Fitting an antibody to a bacterial four-helix bundle

A helical surface poses a mixed chemical problem. The target here, a bacterial four-helix bundle protein, presents oily side chains close beside acidic and basic ones, so a binder has to cover the former without stranding the latter away from water or a polar partner. All structures and effects described here come from computation, with no laboratory measurement behind them.

Target sequence: MRRASVSIASNIAEGDERSTNRESVRFFYIAKGSVAELMTQLELSRAVDYIKDDDFKRLLYECEIIGRMLGKLIKVRSSHYP

Starting antibody Fv: VH: QVQLQESGPGLVKPSETLSLTCTVSGGSIRRSIYYWGWIRQPPGKGLEWIGSILGGEFTSYNPSLKSRVTISVDTSKNQFSLKMNSMTAADTAVYYCARWALVFQSSEGLKITFAIDYWGQGTLVTVSS VL: QSALTQPPSVSGAPGQRVAISCTGSSANTRSSIVIHWYQQLPRTAPKLLIYGGSNRASGVPDRFSGSQSGTSASLVITGLQPEDEADYFCQSHDMETDTSVFGTGTKVTVL

Predicted complex (target, then binder):
Amino acid sequence: MRRASVSIASNIAEGDERSTNRESVRFFYIAKGSVAELMTQLELSRAVDYIKDDDFKRLLYECEIIGRMLGKLIKVRSSHYP
Amino acid sequence: QVQLQESGPGLVKPSETLSLTCTVSGGSIRRSIYYWGWIRQPPGKGLEWIGSILGGEFTSYNPSLKSRVTISVDTSKNQFSLKMNSMTAADTAVYYCARWALVFQSSEGLKITFAIDYWGQGTLVTVSS
Amino acid sequence: QSALTQPPSVSGAPGQRVAISCTGSSANTRSSIVIHWYQQLPRTAPKLLIYGGSNRASGVPDRFSGSQSGTSASLVITGLQPEDEADYFCQSHDMETDTSVFGTGTKVTVL
């Protein structure tokens, strides 16, 4: 989970720094893929009792928040490159 | 080096509309991933967020002010603006324009938020007859 | 949206340590909030001091530090200097509602 969360942060930072909307959207989609990977890791960790239900629900909620924000960022930057 | 500069009248009559503009230099607001917005501070008091706009697309307003506030963007001039209707003496304050930047907090795993990384100088708006 | 509560004032002599708390309402938060801190010197605009709970903004001396746990955060100034006399505000941005809220503000007085 730590590696996936670092990857999300680094790809958001890379997308913000790019000069073209195409490059920004590419990095935002990489970040979105990292969120999906983390959600899968959370489901597996819960299924084998590595994390408690309260921690699972909290972390899943944070993933949903990040996913919604990434959707907004993609929309803002992708008007030229759908 | 992003810079923000407020412009507009320093005096507004009661019941009239305040109109302020923020001019952005050193960066573009077009399709930006920043929130651009307004904050006010009555003399000797704390800071109050008024509202913000993300990339010219998504607006959000302080619920206590929402009924009388509009924030808009003019990308051709690289400006964003505040309109606030029905001004009263209680609205006398320094008005700041500002930029919110995305922050990822990783210490507990997975937090995303916004912090204000650039502020305008502020412009005093006095509501008086 | 829940307010962020700060003490109205704190004071210390030069060289001392002061701490400023920032407390949010836990009743309205499904997750821990992320707190940022701003310094407002007299008659100036605020400036970003600490972001993401504990990261210093560019140019901020390391005598300023931040920490947070749950809905509470703390800004600590060690080696207090006369130029640290200012108002300090915490702030958070609610990602579900896309709203920002400032703390009530703390005046730091250097004795």

Residues are numbered sequentially along each chain, without an antibody numbering scheme, and binder residues are marked VH or VL. Each round is compared with the working design, the best so far, which is initially the starting antibody.

What is the binding verdict on VH L54R? Very unfavorable: much weaker binding is predicted. VH L54, in CDR-H2, rests against target K72, and the arginine variant cannot be placed reliably on the target. Leucine suits the hydrocarbon stem of a lysine, whereas arginine brings a second positive charge, so repulsion is a plausible cause. The edit is dropped.

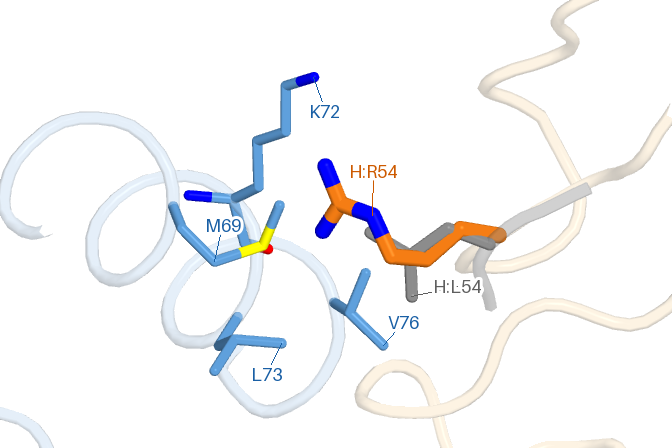
VH L54R is overlaid on the earlier complex near target M69, K72, L73 and V76, with the old side chain gray, the new one orange and target residues blue. These views use one predicted model apiece and draw its polar contacts as dashes; only those that persist from model to model count as bonds in the text.

How does VH F104L+L110R compare with the working design? It probably underperforms, and its predicted placement is uncertain. Both positions lie in CDR-H3, where VH F104 covers target I8 and A9, and VH L110 nestles among target L38, E62, C63 and I66. Shrinking the first may lose nonpolar contact, and charging the second may disturb a largely oily patch. Neither can be blamed individually, and both are discarded.

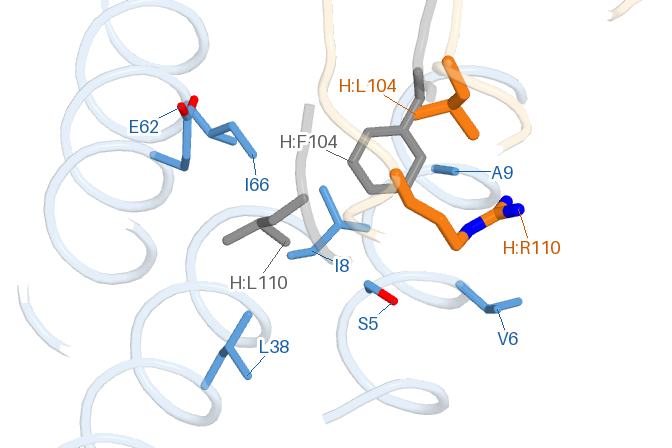
VH F104L+L110R is overlaid on the earlier complex near target I8, A9, L38, E62 and I66.

Is VH Y35F + VL D98G expected to increase affinity? No, a large decrease is expected. VH Y35, in CDR-H1, only grazes target K72, while VL D98, in CDR-L3, forms a salt bridge with it. The variant has no dependable modelled position. Removing a hydroxyl and a carboxylate together may leave that lysine short of polar partners, though their shares cannot be separated. Neither edit is kept.

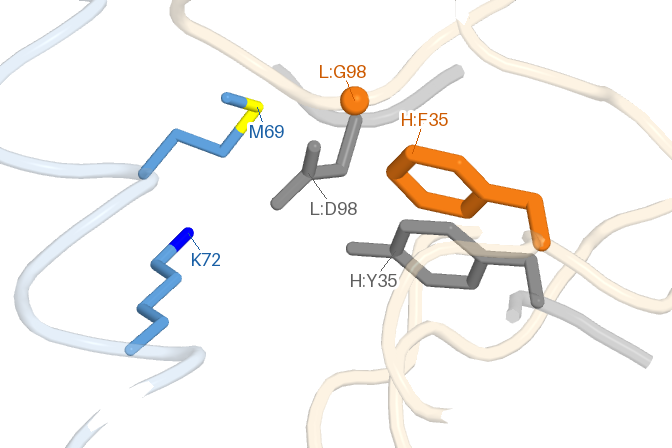
VH Y35F + VL D98G is shown with target M69 and K72.

Suppose VL E96D is swapped in: is that an upgrade for binding? No, the prediction is more of a wash. This CDR-L3 glutamate makes a hydrogen bond with target Y61, whereas the shorter aspartate forms a salt bridge with target R68. One polar interaction seems to stand in for another, and the working design keeps glutamate.

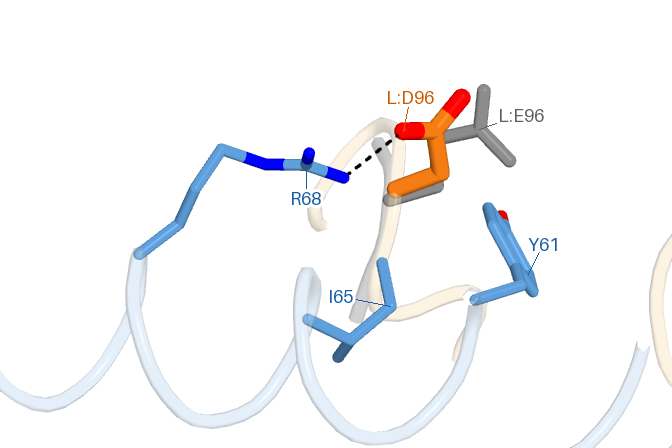
VL E96D is shown with target Y61, I65 and R68.

How does binding shift, if at all, with VH I33T + VL S31G? Predicted binding hardly shifts. In CDR-H1, VH I33 lies against target D16 and L73; threonine keeps both contacts and adds a hydrogen bond to D16. In CDR-L1, VL S31 contacts target Y61 and hydrogen-bonds to E62, but glycine only skims them. A gain may offset a loss, or both may be minor. The pair is not adopted.

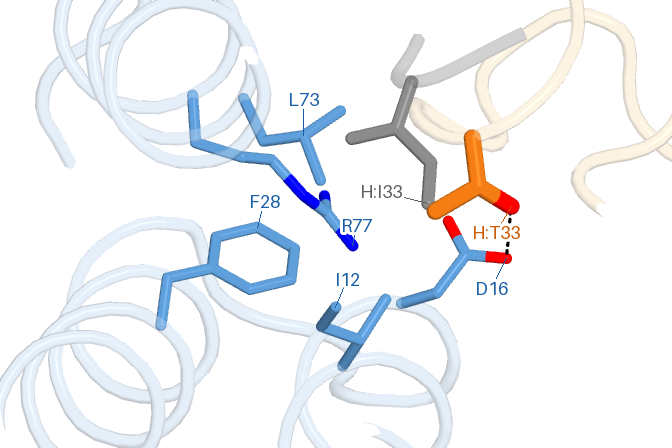
VH I33T is shown with target D16, F28, L73 and R77.

What happens to affinity when VH R31W + VL E96I is introduced? Modelled affinity holds about steady. VH R31, in CDR-H1, has no consistent target contact at this stage, and tryptophan merely brushes target D16 and R77. Isoleucine at VL 96 replaces the hydrogen bond to target Y61 with nonpolar contact against the same residue. That hydrogen bond appears dispensable here, and the working design stays unchanged.

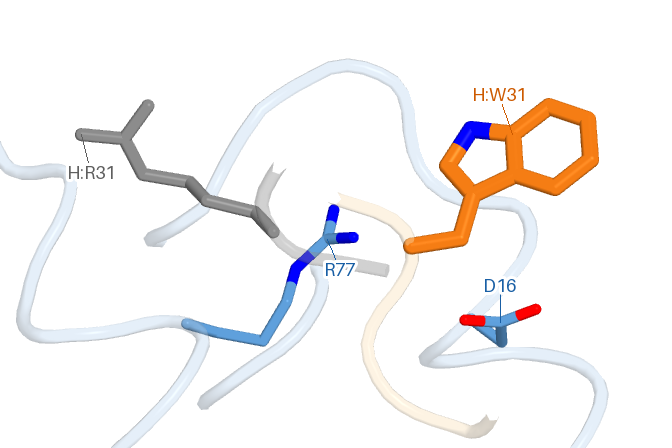
VH R31W is shown with target D16 and R77, with the old binder overlaid on the new complex.

What is the verdict on VH R31Y+L102D? Strongly unfavorable: predicted binding is far weaker, with no trustworthy placement. VH R31 has no regular partner to lose, and VH L102, in CDR-H3, has only marginal contact with target I12. Since the previous round tolerates an aromatic at VH 31, suspicion falls on the aspartate, which may put charge in a nonpolar setting or unsettle the loop. That remains an inference, and both edits are dropped.

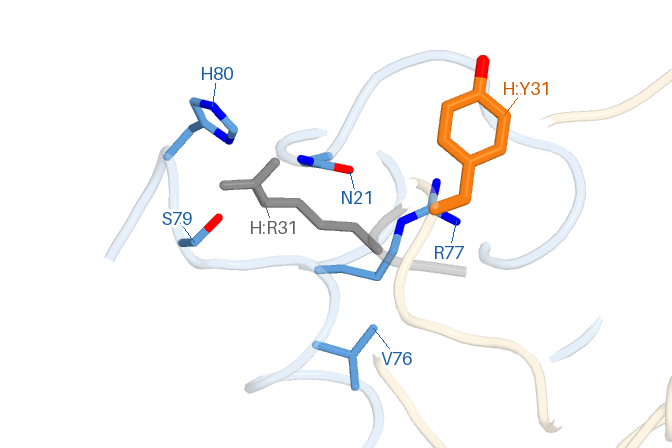
VH R31Y is overlaid on the earlier complex near target N21, V76, R77, S79 and H80.

How does VL E96F measure up against the working design? It probably matches it, going by the prediction. The hydrogen bond to target Y61 gives way to a ring lying against target I65 and R68. Acidic, branched and aromatic side chains have now fared alike at VL 96, suggesting that this mixed patch offers several roughly equivalent contacts. Glutamate stays.

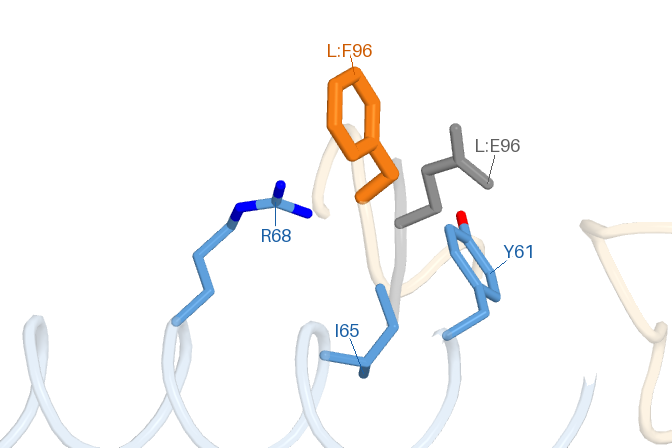
VL E96F is shown with target Y61, I65 and R68.

Is VH I33H expected to raise affinity? No, little change is expected. Histidine stays against target D16 and gains a hydrogen bond to it, but loses isoleucine's contact with target L73. As with threonine, the added bond brings no evident overall benefit, perhaps because the aspartate must give up water to make it. Isoleucine is retained.

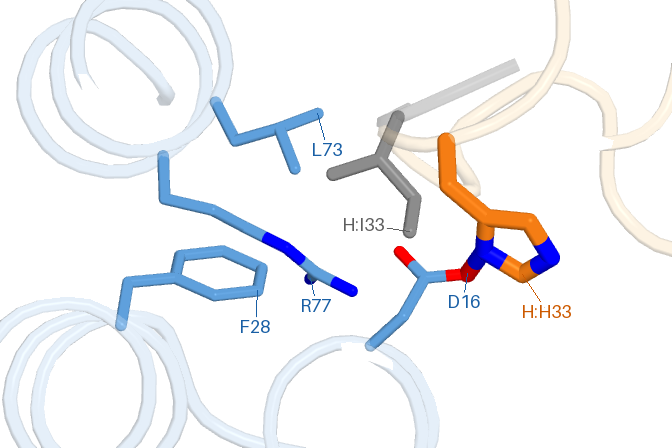
VH I33H is shown with target D16, F28, L73 and R77.

Would swapping in VH Y35H+F58V be an upgrade? No, it is a predicted downgrade, and the variant's position on the target is unclear. VH F58, in CDR-H2, spreads across target K72, K75 and V76, a surface that the small valine probably cannot cover. However, the simultaneous change to VH Y35, at the fringe of target K72, may also contribute. Both original aromatics remain.

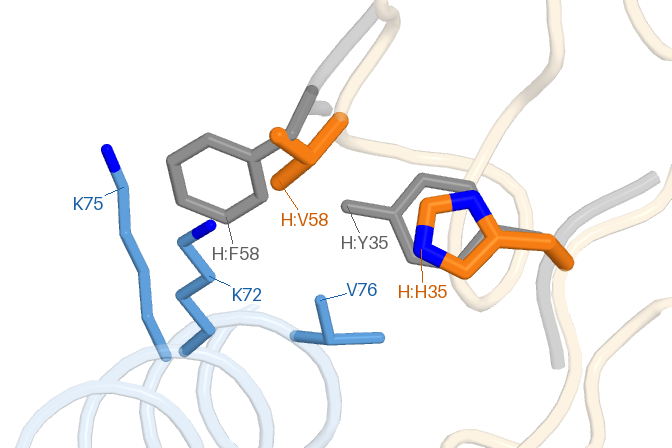
VH Y35H+F58V is shown with target K72, K75 and V76.

Which way, if any, does binding move with VH G55I? In the prediction it stays about where it is. Glycine at this CDR-H2 position makes only glancing contact with target V76, and isoleucine does no more. An oily side chain presumably offers little unless it finds a surface to bury, and the edit is set aside.

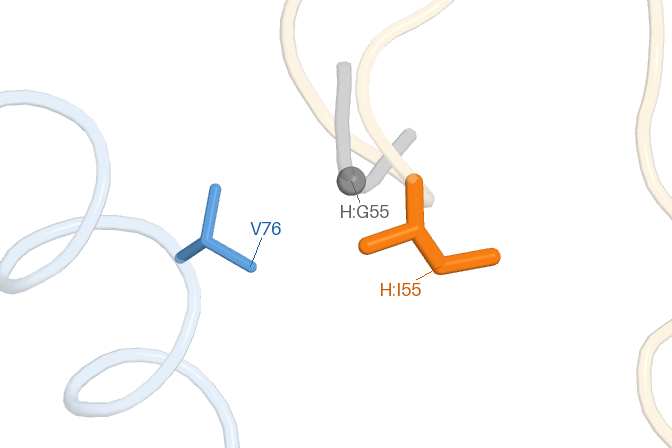
VH G55I is shown with target V76.

What happens to affinity when VH S32P is introduced? Predicted affinity rises. Serine, in CDR-H1, scarcely reaches target V76, whereas proline sits against target D16, F28, V76 and R77. Its compact nonpolar ring appears to fill a space that serine leaves open, and its restricted backbone may also steady the loop. VH S32P joins the working design.

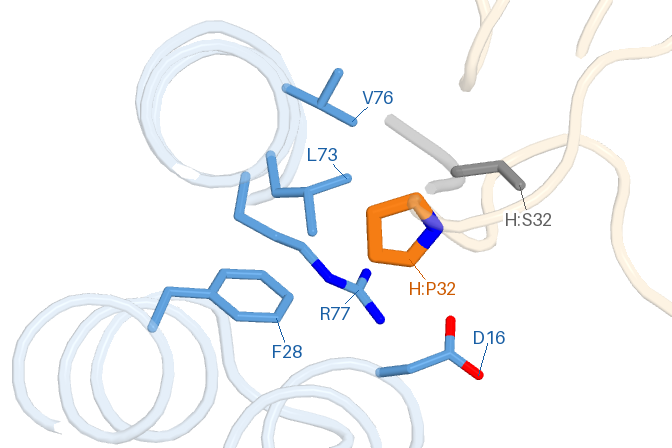
VH S32P is shown with target D16, F28, L73, V76 and R77.

What is the binding verdict on VH P32D? Unfavorable: weaker binding is predicted. Proline's contacts with target D16, F28, V76 and R77 disappear, and aspartate finds no lasting replacement. A carboxylate probably fits poorly beside nonpolar F28 and V76 and acidic D16, even with R77 nearby. Both small polar residues tried here trail proline, which is kept.

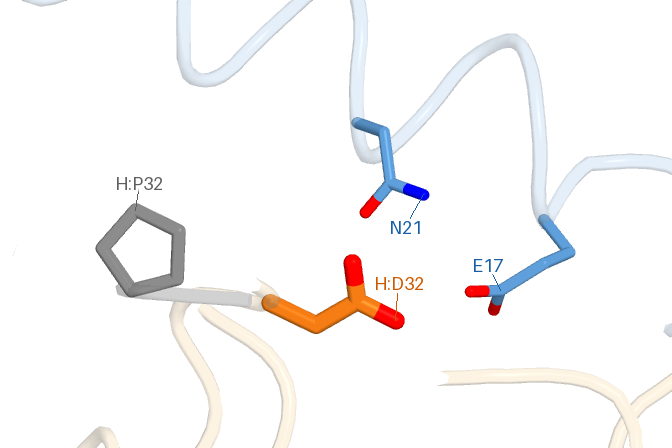
VH P32D is shown with target E17 and N21, with the old binder overlaid on the new complex.

How does VH G55W compare with the working design? It is predicted to underperform it. Glycine is only just in reach of target V76, while tryptophan presses against V76 and H80, but neighboring VH L54 loses its contact with target K72. Isoleucine is tolerated at VH 55 in the earlier design, so the cost seems to come from the larger ring shifting the loop. New contacts need not repay the loss of an existing one, and glycine stays.

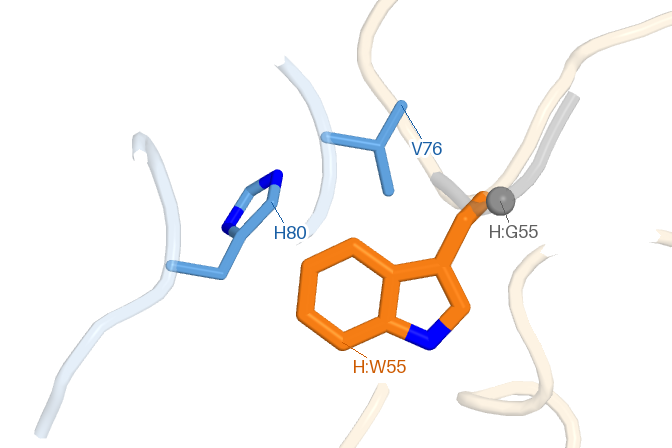
VH G55W is shown with target V76 and H80.

Is VH E57K+E108G expected to increase affinity? Yes, an increase is expected. In CDR-H2, VH E57 contacts target V76 and H80 and hydrogen-bonds to the latter; lysine instead lies along target K75 and V76. In CDR-H3, VH E108 gives up a salt bridge with target R58, and glycine makes a backbone hydrogen bond to target S5. Glycine may let the loop settle differently, while lysine's long stem supplies nonpolar contact. The contacts do not fully explain the gain, and neither edit can take sole credit. Both are carried forward.

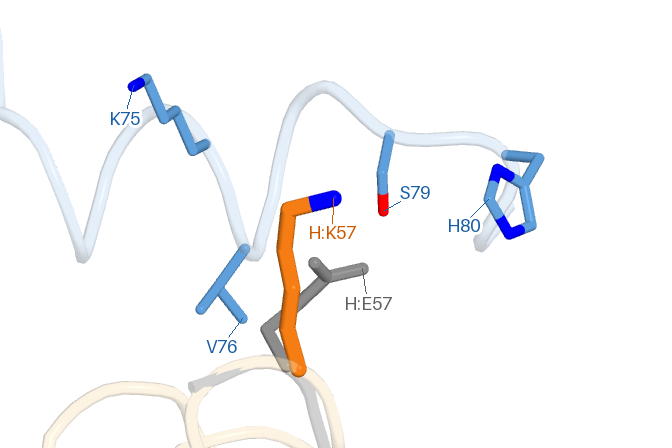
VH E57K is shown with target K75, V76, S79 and H80.

The best design overall is therefore VH S32P+E57K+E108G, with VL unchanged. It is predicted to bind far better than the starting antibody, although confidence in its modelled interface is only moderate.

Final design: VH: QVQLQESGPGLVKPSETLSLTCTVSGGSIRRPIYYWGWIRQPPGKGLEWIGSILGGKFTSYNPSLKSRVTISVDTSKNQFSLKMNSMTAADTAVYYCARWALVFQSSGGLKITFAIDYWGQGTLVTVSS VL: QSALTQPPSVSGAPGQRVAISCTGSSANTRSSIVIHWYQQLPRTAPKLLIYGGSNRASGVPDRFSGSQSGTSASLVITGLQPEDEADYFCQSHDMETDTSVFGTGTKVTVL

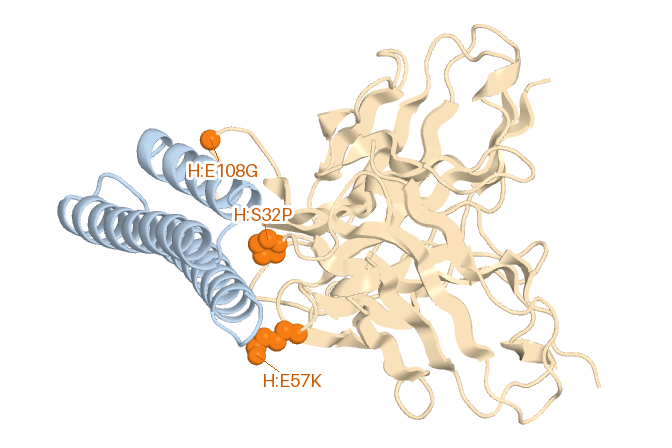
The whole final complex is shown with the target pale blue, the binder pale orange and the side chains that differ from the start as orange spheres.

The predictions favor a binder that covers this target's nonpolar patches and meets its charges around them. In the final model, CDR-H3 supplies the hydrophobic side chains: VH F104 against target A9 and I12, VH L110 against L38, L59 and I66, and VH I112 and F114 around M69. Salt bridges join VH K111 to target E62, VH R31 to D16 and E17, and VL R30 to E64, though none is tested alone.

Around target K72, K75 and V76, the favored arrangement is leucine at VH 54, aromatics at VH 35 and 58, and an acid at VL 98. Proline at VH 32 gives the one gain traceable to a single edit, while lysine at VH 57 and glycine at VH 108 are supported as a pair. VH 33 and VL 96 accept varied chemistry without predicted benefit. The predictions argue against arginine at VH 54, aspartate at VH 32 and tryptophan at VH 55. With less certainty, since those edits come in pairs, they also discourage charge at VH 102 or 110, smaller side chains at VH 58 or 104, and removing the polar groups beside target K72.